# Side-chain changes in a minibinder against a nucleotidyltransferase family protein

The target was a nucleotidyltransferase family protein from Pseudomonadota.

Target sequence: MTTQFLRDIASNPANAAILGRWNTLAPELPNAWLVAGCLFQTIWNLQSDRPAGADIKDYDIFYFDDRDLSEAGEKAAQAHADSVLSDLGITVEVANQARVHLWYPQHFARPCPPLTSSEDGIRRFLVLESCVGVQPGKCHAPNGVHGVYAGRLSPNPLTPYPELFAAKVASYRARWPHLRKTAPQADRI

Starting binder sequence: MSEEEREEIERLARAFAKMFKGLTDEEVEKFLRRLRKFRPIFGIDFTEEQFELFVKLVMEQRRRQ

Predicted complex (target, then binder):
């Protein structure tokens, strides 16, 4: 349930602080979402009876601005976020999803098209269940949040890199032993 | 840095080195500099120290292919 997910991720004080300042952050960050690692790792920490934010290094905000693809524009967005969040003692990375195709190597097995929104970036993470983002009172989870609570790690067909996926499964399971790799299935009842 | 963290970094570096087959060292270094900014895509959650080791190991692993 996304309502429970919003409450659980806010039990991490860093997440709560970022979301509590969203009205100051978001005006300079079009289509902004707090995403990925800081969300699902909080759930896994809670399931492991650890402090909600224990050892979480990933605090990431996606935004989407296809009218300014420059590095300078992204640096300005980062500087804005830094100024709003500087007293929290955490580092939050800010990334323009409109720029992904410019750095994504054309030699990879699957080229990355120009993305159309921050949500388009969120659906493309290596691990299917990691595709989550939030705003105050709002959740974007194209694959739902149930898989996060179930401790499932499934490959994402949009980002099909089996060796990286295997490496990340091993990494996550070393930190949270209850996590399990799941075969890719369209219907997982 | 713990032994488990070092093993994770080595494991990921081997996986990335295989993906970069056919690229020059300069092209790989250019990509890796940007990867820190776009880390959610591949689940990269390294500290600065860990990332520096990761880059070093990617370059070393590529030369052994």
């Amino acid at each position: 349930m996304t309502t429970q997910f919003l409450r659980d991720i806010a039990s991490n004080p860093a997440n709560a602080a970022i979301l509590g300042r969203w009205n100051t952050l978001a005006p300079e960050l079009p289509n902004a979402w707090l995403v990925a690692g800081c969300l699902f790792q909080t759930i896994w920490n809670l399931q492991s009876d650890r402090p909600a934010g224990a050892d979480i290094k990933d605090y990431d905000i996606f935004y989407f601005d296809d009218r300014d693809l420059s590095e300078a524009g992204e640096k300005a967005a980062q500087a804005h976020a830094d100024s709003v969040l500087s007293d929290l003692g955490i580092t939050v990375e800010v990334a323009n999803q409109a720029r992904v195709h410019l750095w994504y190597p054309q030699h990879f097995a699957r080229p990355c098209p120009p993305l159309t929104s921050s949500e388009d970036g969120i659906r493309r993470f290596l691990v299917l269940e990691s595709c989550v983002g939030v705003q105050p009172g709002k959740c974007h989870a194209p694959n739902g949040v149930h898989g996060v609570y179930a401790g499932r790690l499934s490959p994402n067909p949009l980002t099909p890199y089996p060796e990286l996926f295997a490496a990340k499964v091993a990494s996550y399971r070393a930190r949270w032993p209850h996590l399990r790799k799941t075969a890719p299935q369209a219907d997982r009842i | 840095m713990s032994e488990e963290e070092r093993e994770e970094i080595e494991r990921l570096a081997r996986a990335f080195a295989k993906m970069f087959k056919g690229l020059t060292d300069e092209e790989v270094e250019k990509f890796l500099r940007r990867l820190r900014k776009f880390r959610p895509i591949f689940g990269i959650d390294f500290t600065e120290e860990q990332f520096e080791l990761f880059v070093k190991l990617v370059m070393e692993q590529r030369r052994r292919q």

All structures and effects described here came from computational prediction, and none was measured.

## The binder's helices and loop

Round 1 combined L12F, D45E and T47N, and predicted binding was about unchanged, so the starting design remained the reference for comparison. In helix 1, F12 kept leucine's contacts with target A167 and K168 and added L164. In the loop, E45 kept the salt bridge to target R175 and reached Q41 and K168, while N47 lost threonine's packing against target K57.

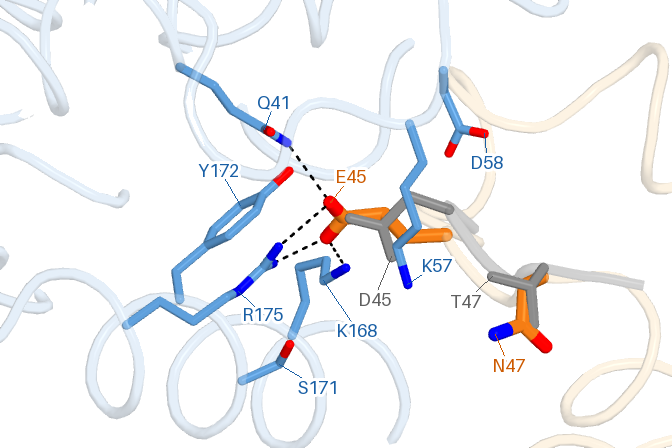
D45E and T47N near target Q41, K57, K168 and R175, with old side chains gray, new ones orange and target residues blue. In every panel, a dashed line is a polar contact in that particular model; a bond that most other predictions lack is treated as absent in the text.

Round 2 tested F31K in helix 2, which was expected to give a weaker binder. F31 had rested against target W103, P105 and F108. Lysine still touched P105 and hydrogen-bonded to the W103 backbone, but no longer packed against either aromatic ring, suggesting that this patch preferred a broad nonpolar partner.

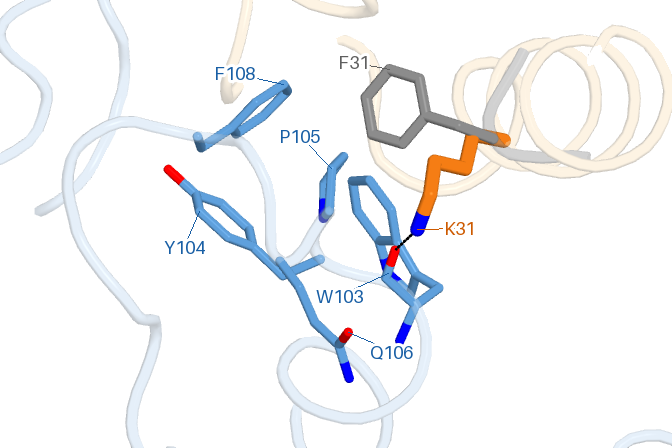
F31K beside target W103, P105 and F108.

With A15R in round 3, the design was expected to be a far weaker binder. A15, in helix 1, had sat against target E163 and L164. The variant could not be placed reliably on the target; possibly arginine was too long or too polar for this spot, despite the nearby acid.

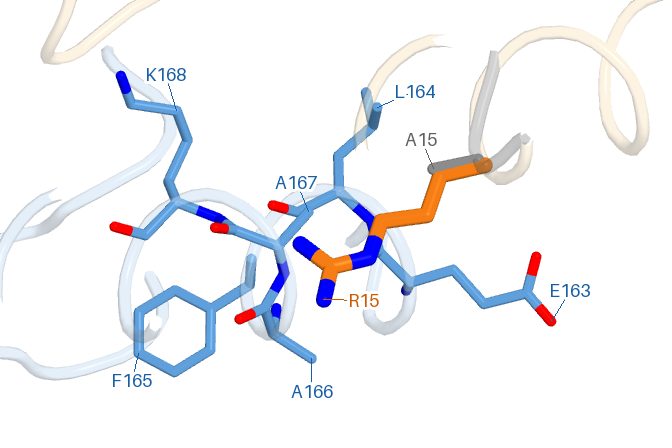
A15R laid onto the reference pose, near target E163, L164, A167 and K168.

Round 4 paired F20N with F42L, and predicted binding fell sharply. F20 in helix 1 had touched target F108, while F42 in the loop had nestled among target Y104, Y161 and L164. No dependable bound arrangement emerged. Loss of aromatic packing was a plausible cause, though the two changes could not be separated.

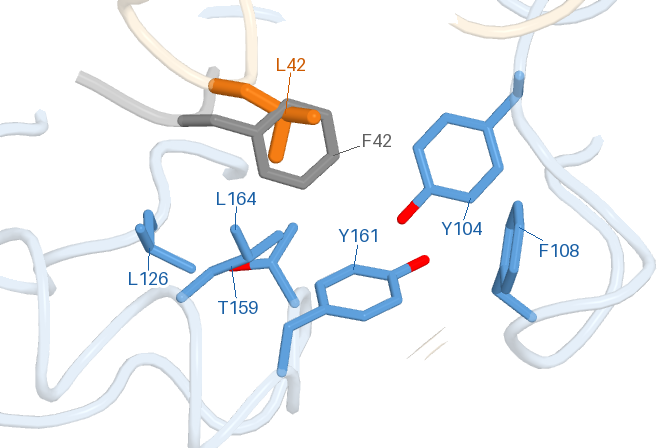
F42L among target Y104, F108, Y161 and L164.

The charge reversal E8K, in round 5, was expected to make a much weaker binder. From helix 1, E8 had formed a salt bridge with target K168 and a hydrogen bond with S171. The variant's placement was uncertain, but repulsion between the new lysine and target K168 offered a likely explanation.

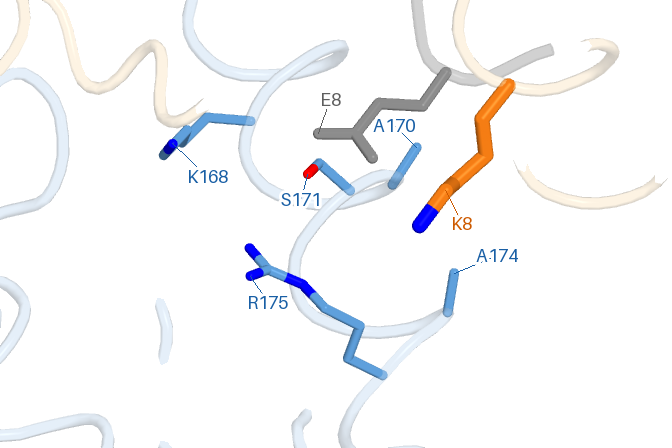
E8K near target K168, S171 and R175.

Round 6 introduced L23M in the loop after helix 1; this design was expected to be a stronger binder and became the reference. Leucine had touched target H107, whereas methionine lay against P105, perhaps because its flexible, unbranched chain fitted that nonpolar ring. Elsewhere, binder R39 traded its salt bridge with target D58 for a hydrogen bond to the Y59 backbone.

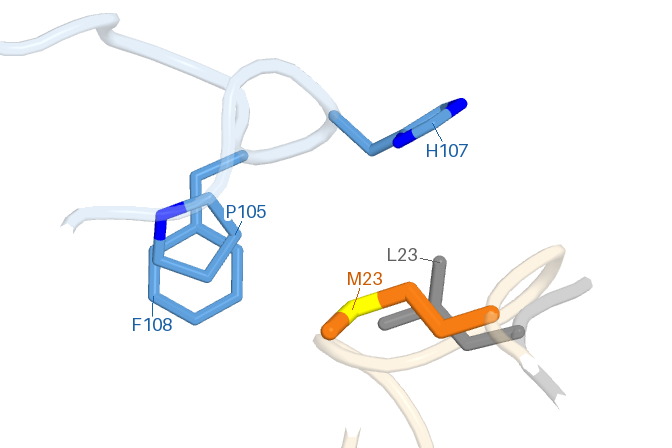
L23M beside target P105, H107 and F108.

## The end of helix 2 and the adjoining loop

In round 7, K37H and D45Q together yielded a far weaker predicted binder. K37, in helix 2, had made a salt bridge with target E93, hydrogen-bonded to Q78 and the V94 backbone, and packed against E74 and A95. Histidine, shorter and mostly uncharged, held no lasting contact. Q45 still touched target D58 but lacked the salt bridge to R175. Either loss could have contributed.

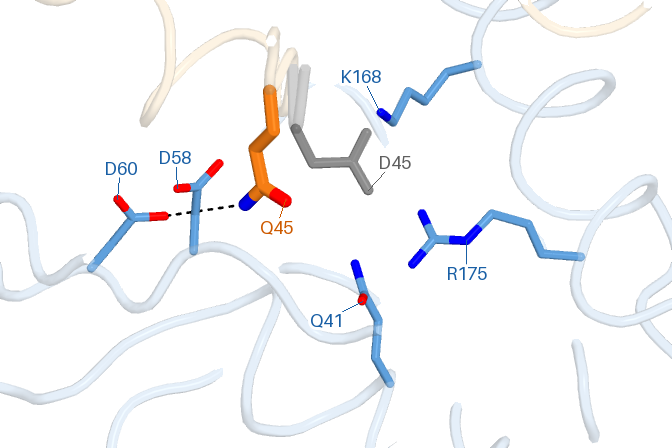
D45Q near target D58, K168 and R175.

Round 8 examined D45E alone, and the result was expected to be a weaker binder. Glutamate added a hydrogen bond to target Q41 and a salt bridge to K168, while staying paired with R175 and close to the like-charged D58. However, binder L12 left target K168, and binder R39 lost its bond to the target Y59 backbone. These contacts did not clearly explain the decline.

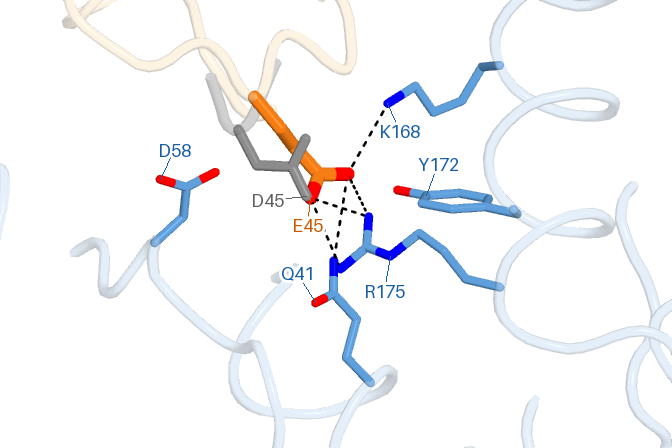
D45E among target Q41, D58, K168 and R175.

Round 9 brought together R34M, R39P and I41L, for a much weaker predicted binder. M34 stayed on target W103 but lost arginine's salt bridge to E74. R39 had paired with target D60 and hydrogen-bonded to the K57 and Y59 backbones, whereas proline only grazed D58 and D60. L41 preserved the backbone bond to target L126 but not the packing on Y104. Removing positive charge from these acidic surfaces probably hurt, although no change was isolated.

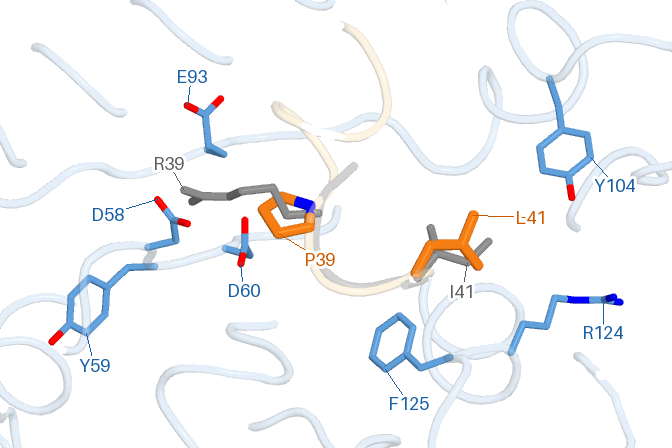
R39P and I41L near target D58, D60, E93 and Y104.

The round 10 design, carrying A15I, R34Q and F38Y, was expected to be a stronger binder and replaced the reference. I15 met target E163 and L164 as alanine had, so this site could accept a larger nonpolar residue. Q34 remained on target W103, giving up the salt bridge to E74 but also removing a positive charge near R99. Y38 retained the ring packing against target A95, V100 and W103 and added hydrogen bonds to E74 and the N96 backbone. Its hydroxyl seemed suited to this polar rim, but the gain belonged to the changes as a set.

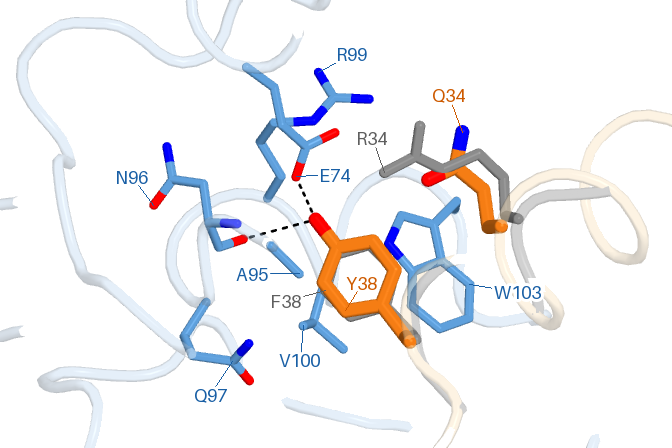
F38Y and R34Q near target E74, N96, R99 and W103.

Round 11 applied Q34I and F42W, and a far weaker binder was predicted. I34, like glutamine, touched target W103. W42 kept contact with target Y104, F108 and Y161 but lost T159 and L164, and neighboring binder I41 came away from target V100. The larger ring may have fitted the pocket poorly, though an effect of Q34I could not be excluded.

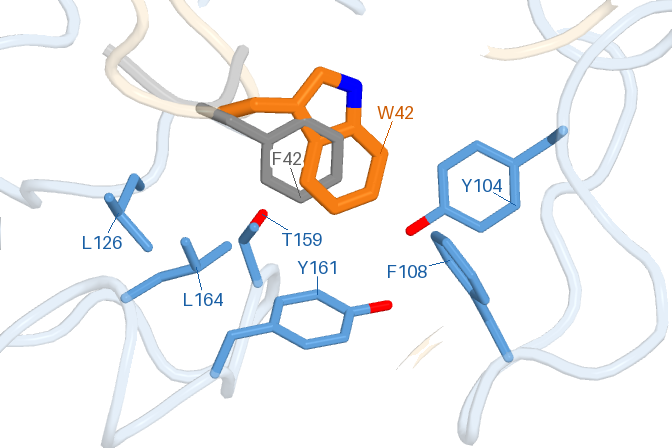
F42W among target Y104, F108, T159, Y161 and L164.

R39V, the sole change in round 12, was expected to produce a much weaker binder. Arginine had bridged to target D60, bonded to the K57 and Y59 backbones, and lain against D58 and E93. Valine made no persistent contact, and binder P40, I41 and F42 each lost some packing. The long, positive side chain thus appeared to help seat the loop.

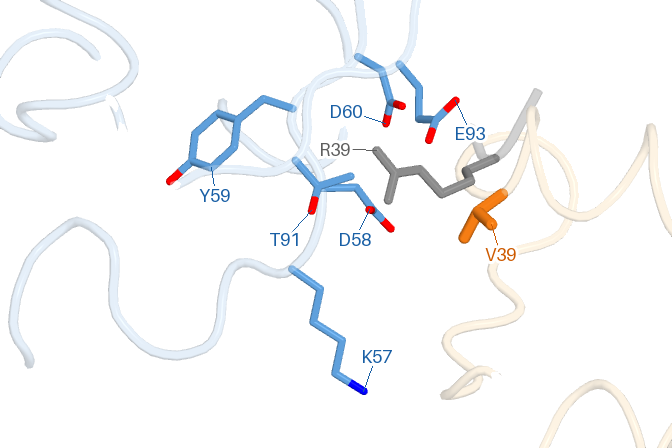
R39V near target K57, D58, Y59, D60 and E93.

## The surface around target K168 and the interface edges

Round 13 joined E4Q with G43E; the variant was expected to be a stronger binder and was carried forward as the reference. In helix 1, E4 had lacked a stable contact, and Q4 merely brushed target A174. G43 had offered only a backbone hydrogen bond to target K168. E43 kept it, packed against target L126, V127, K168 and Y172, and hydrogen-bonded to S130, Y172 and the V127 backbone. Filling this site was the likelier source of the gain, although G43E was not tested alone.

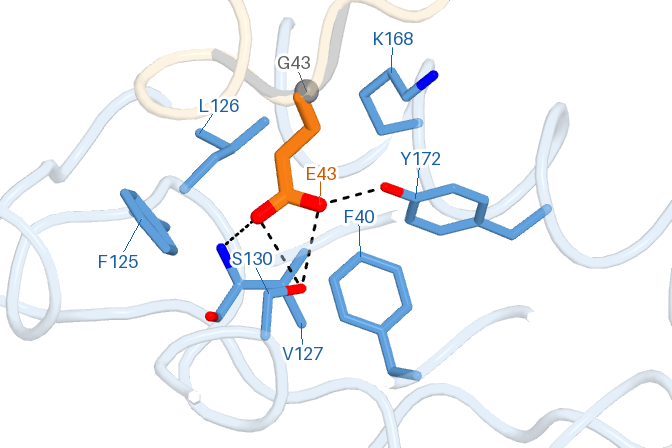
G43E among target L126, V127, S130, K168 and Y172.

After K18M and Q50M in round 14, expected binding was about the same, and the reference was kept. M18, in helix 1, lost lysine's salt bridge to target E163, and M50, in helix 3, replaced a hydrogen bond to target K57 with packing. Binder R39 also lost its links to target Y59 and D60. New interactions of binder E8 with target K168 and binder Q34 with target E71 may have compensated.

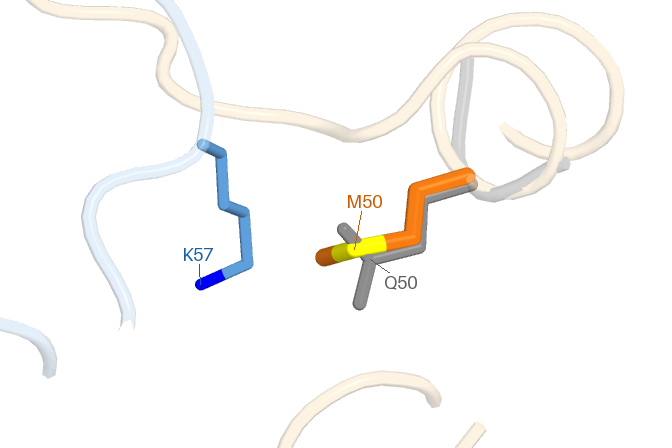
Q50M beside target K57.

Round 15 comprised E5D, P40Y and D45E, which gave a comparable predicted binder and were not adopted. D5 lost a marginal contact between helix 1 and target K57. In the loop, Y40 retained proline's contacts with target F62 and F125, exchanging A36 and D60 for A95 and a hydrogen bond to Q97. D45 by now already reached target Q41, K168 and R175, so E45 added only proximity to the acidic D58. Binder Y38 lost contact with target N96 and V100, possibly offsetting any gain.

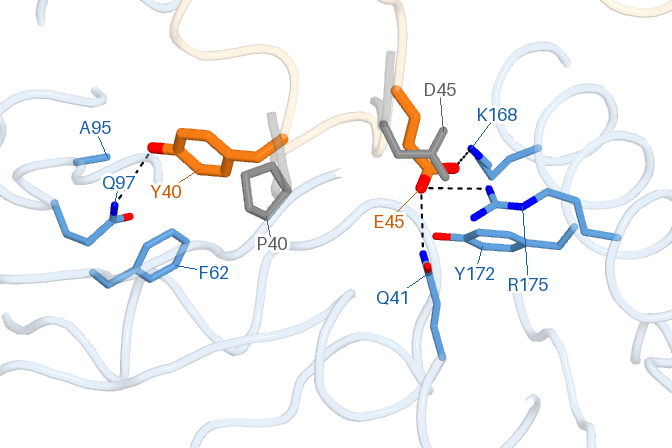
D45E and P40Y near target Q41, F62, Q97, K168 and R175.

In round 16, E8D left predicted binding essentially level, and the reference stood. Aspartate still touched target S171 but lacked glutamate's hydrogen bond to it. Taken with E8K, this suggested that charge mattered more here than that bond.

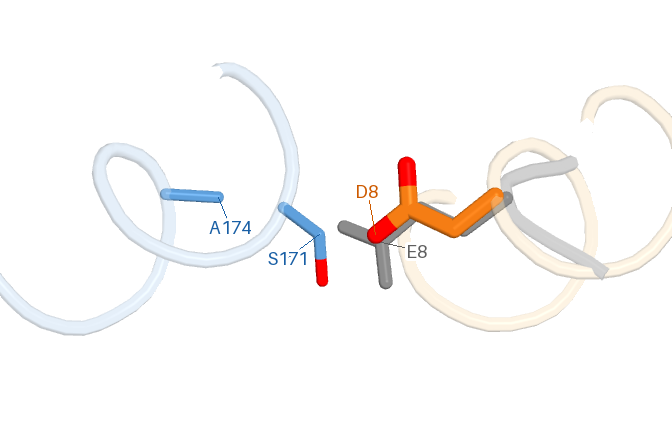
E8D beside target S171 and A174.

## The interface as a whole

The best design came from round 13 and carried E4Q, A15I, L23M, R34Q, F38Y and G43E. It was expected to be a far stronger binder than the starting design.

Final binder sequence: MSEQEREEIERLARIFAKMFKGMTDEEVEKFLRQLRKYRPIFEIDFTEEQFELFVKLVMEQRRRQ

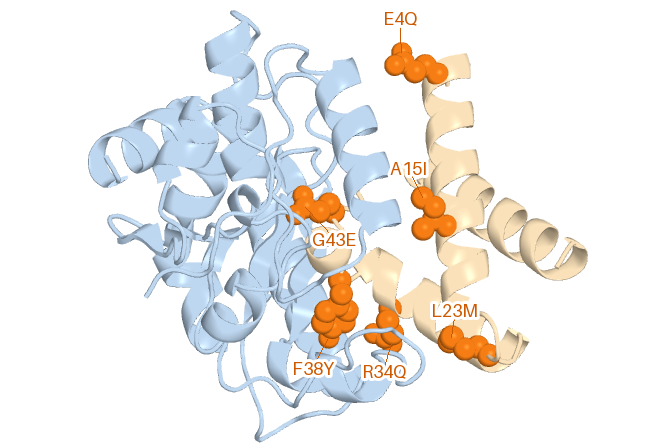
The final complex, with the target pale blue, the binder pale orange and side chains that differ from the start as orange spheres.

The predictions favored an interface built around binder positions 37 to 45. Long, positive K37 and R39 suited the acidic surface around target E93 and D60, with R39 the more directly supported. The preferred loop also had tyrosine at 38, phenylalanine in the nonpolar pocket at 42, glutamate at 43 reaching target S130 and Y172, and aspartate at 45 beside target R175, though the choices at 37, 38, 42 and 43 rested on combined changes. Around it, the predictions favored aromatic F31 and flexible M23 near target P105, an acid at binder position 8 and a nonpolar residue at 15.

They disfavored positive charge at binder positions 8, 15 and 31, valine at 39, and glutamate at 45 as a lone change. Combinations that replaced binder K37 or F42 were also predicted to bind far more weakly.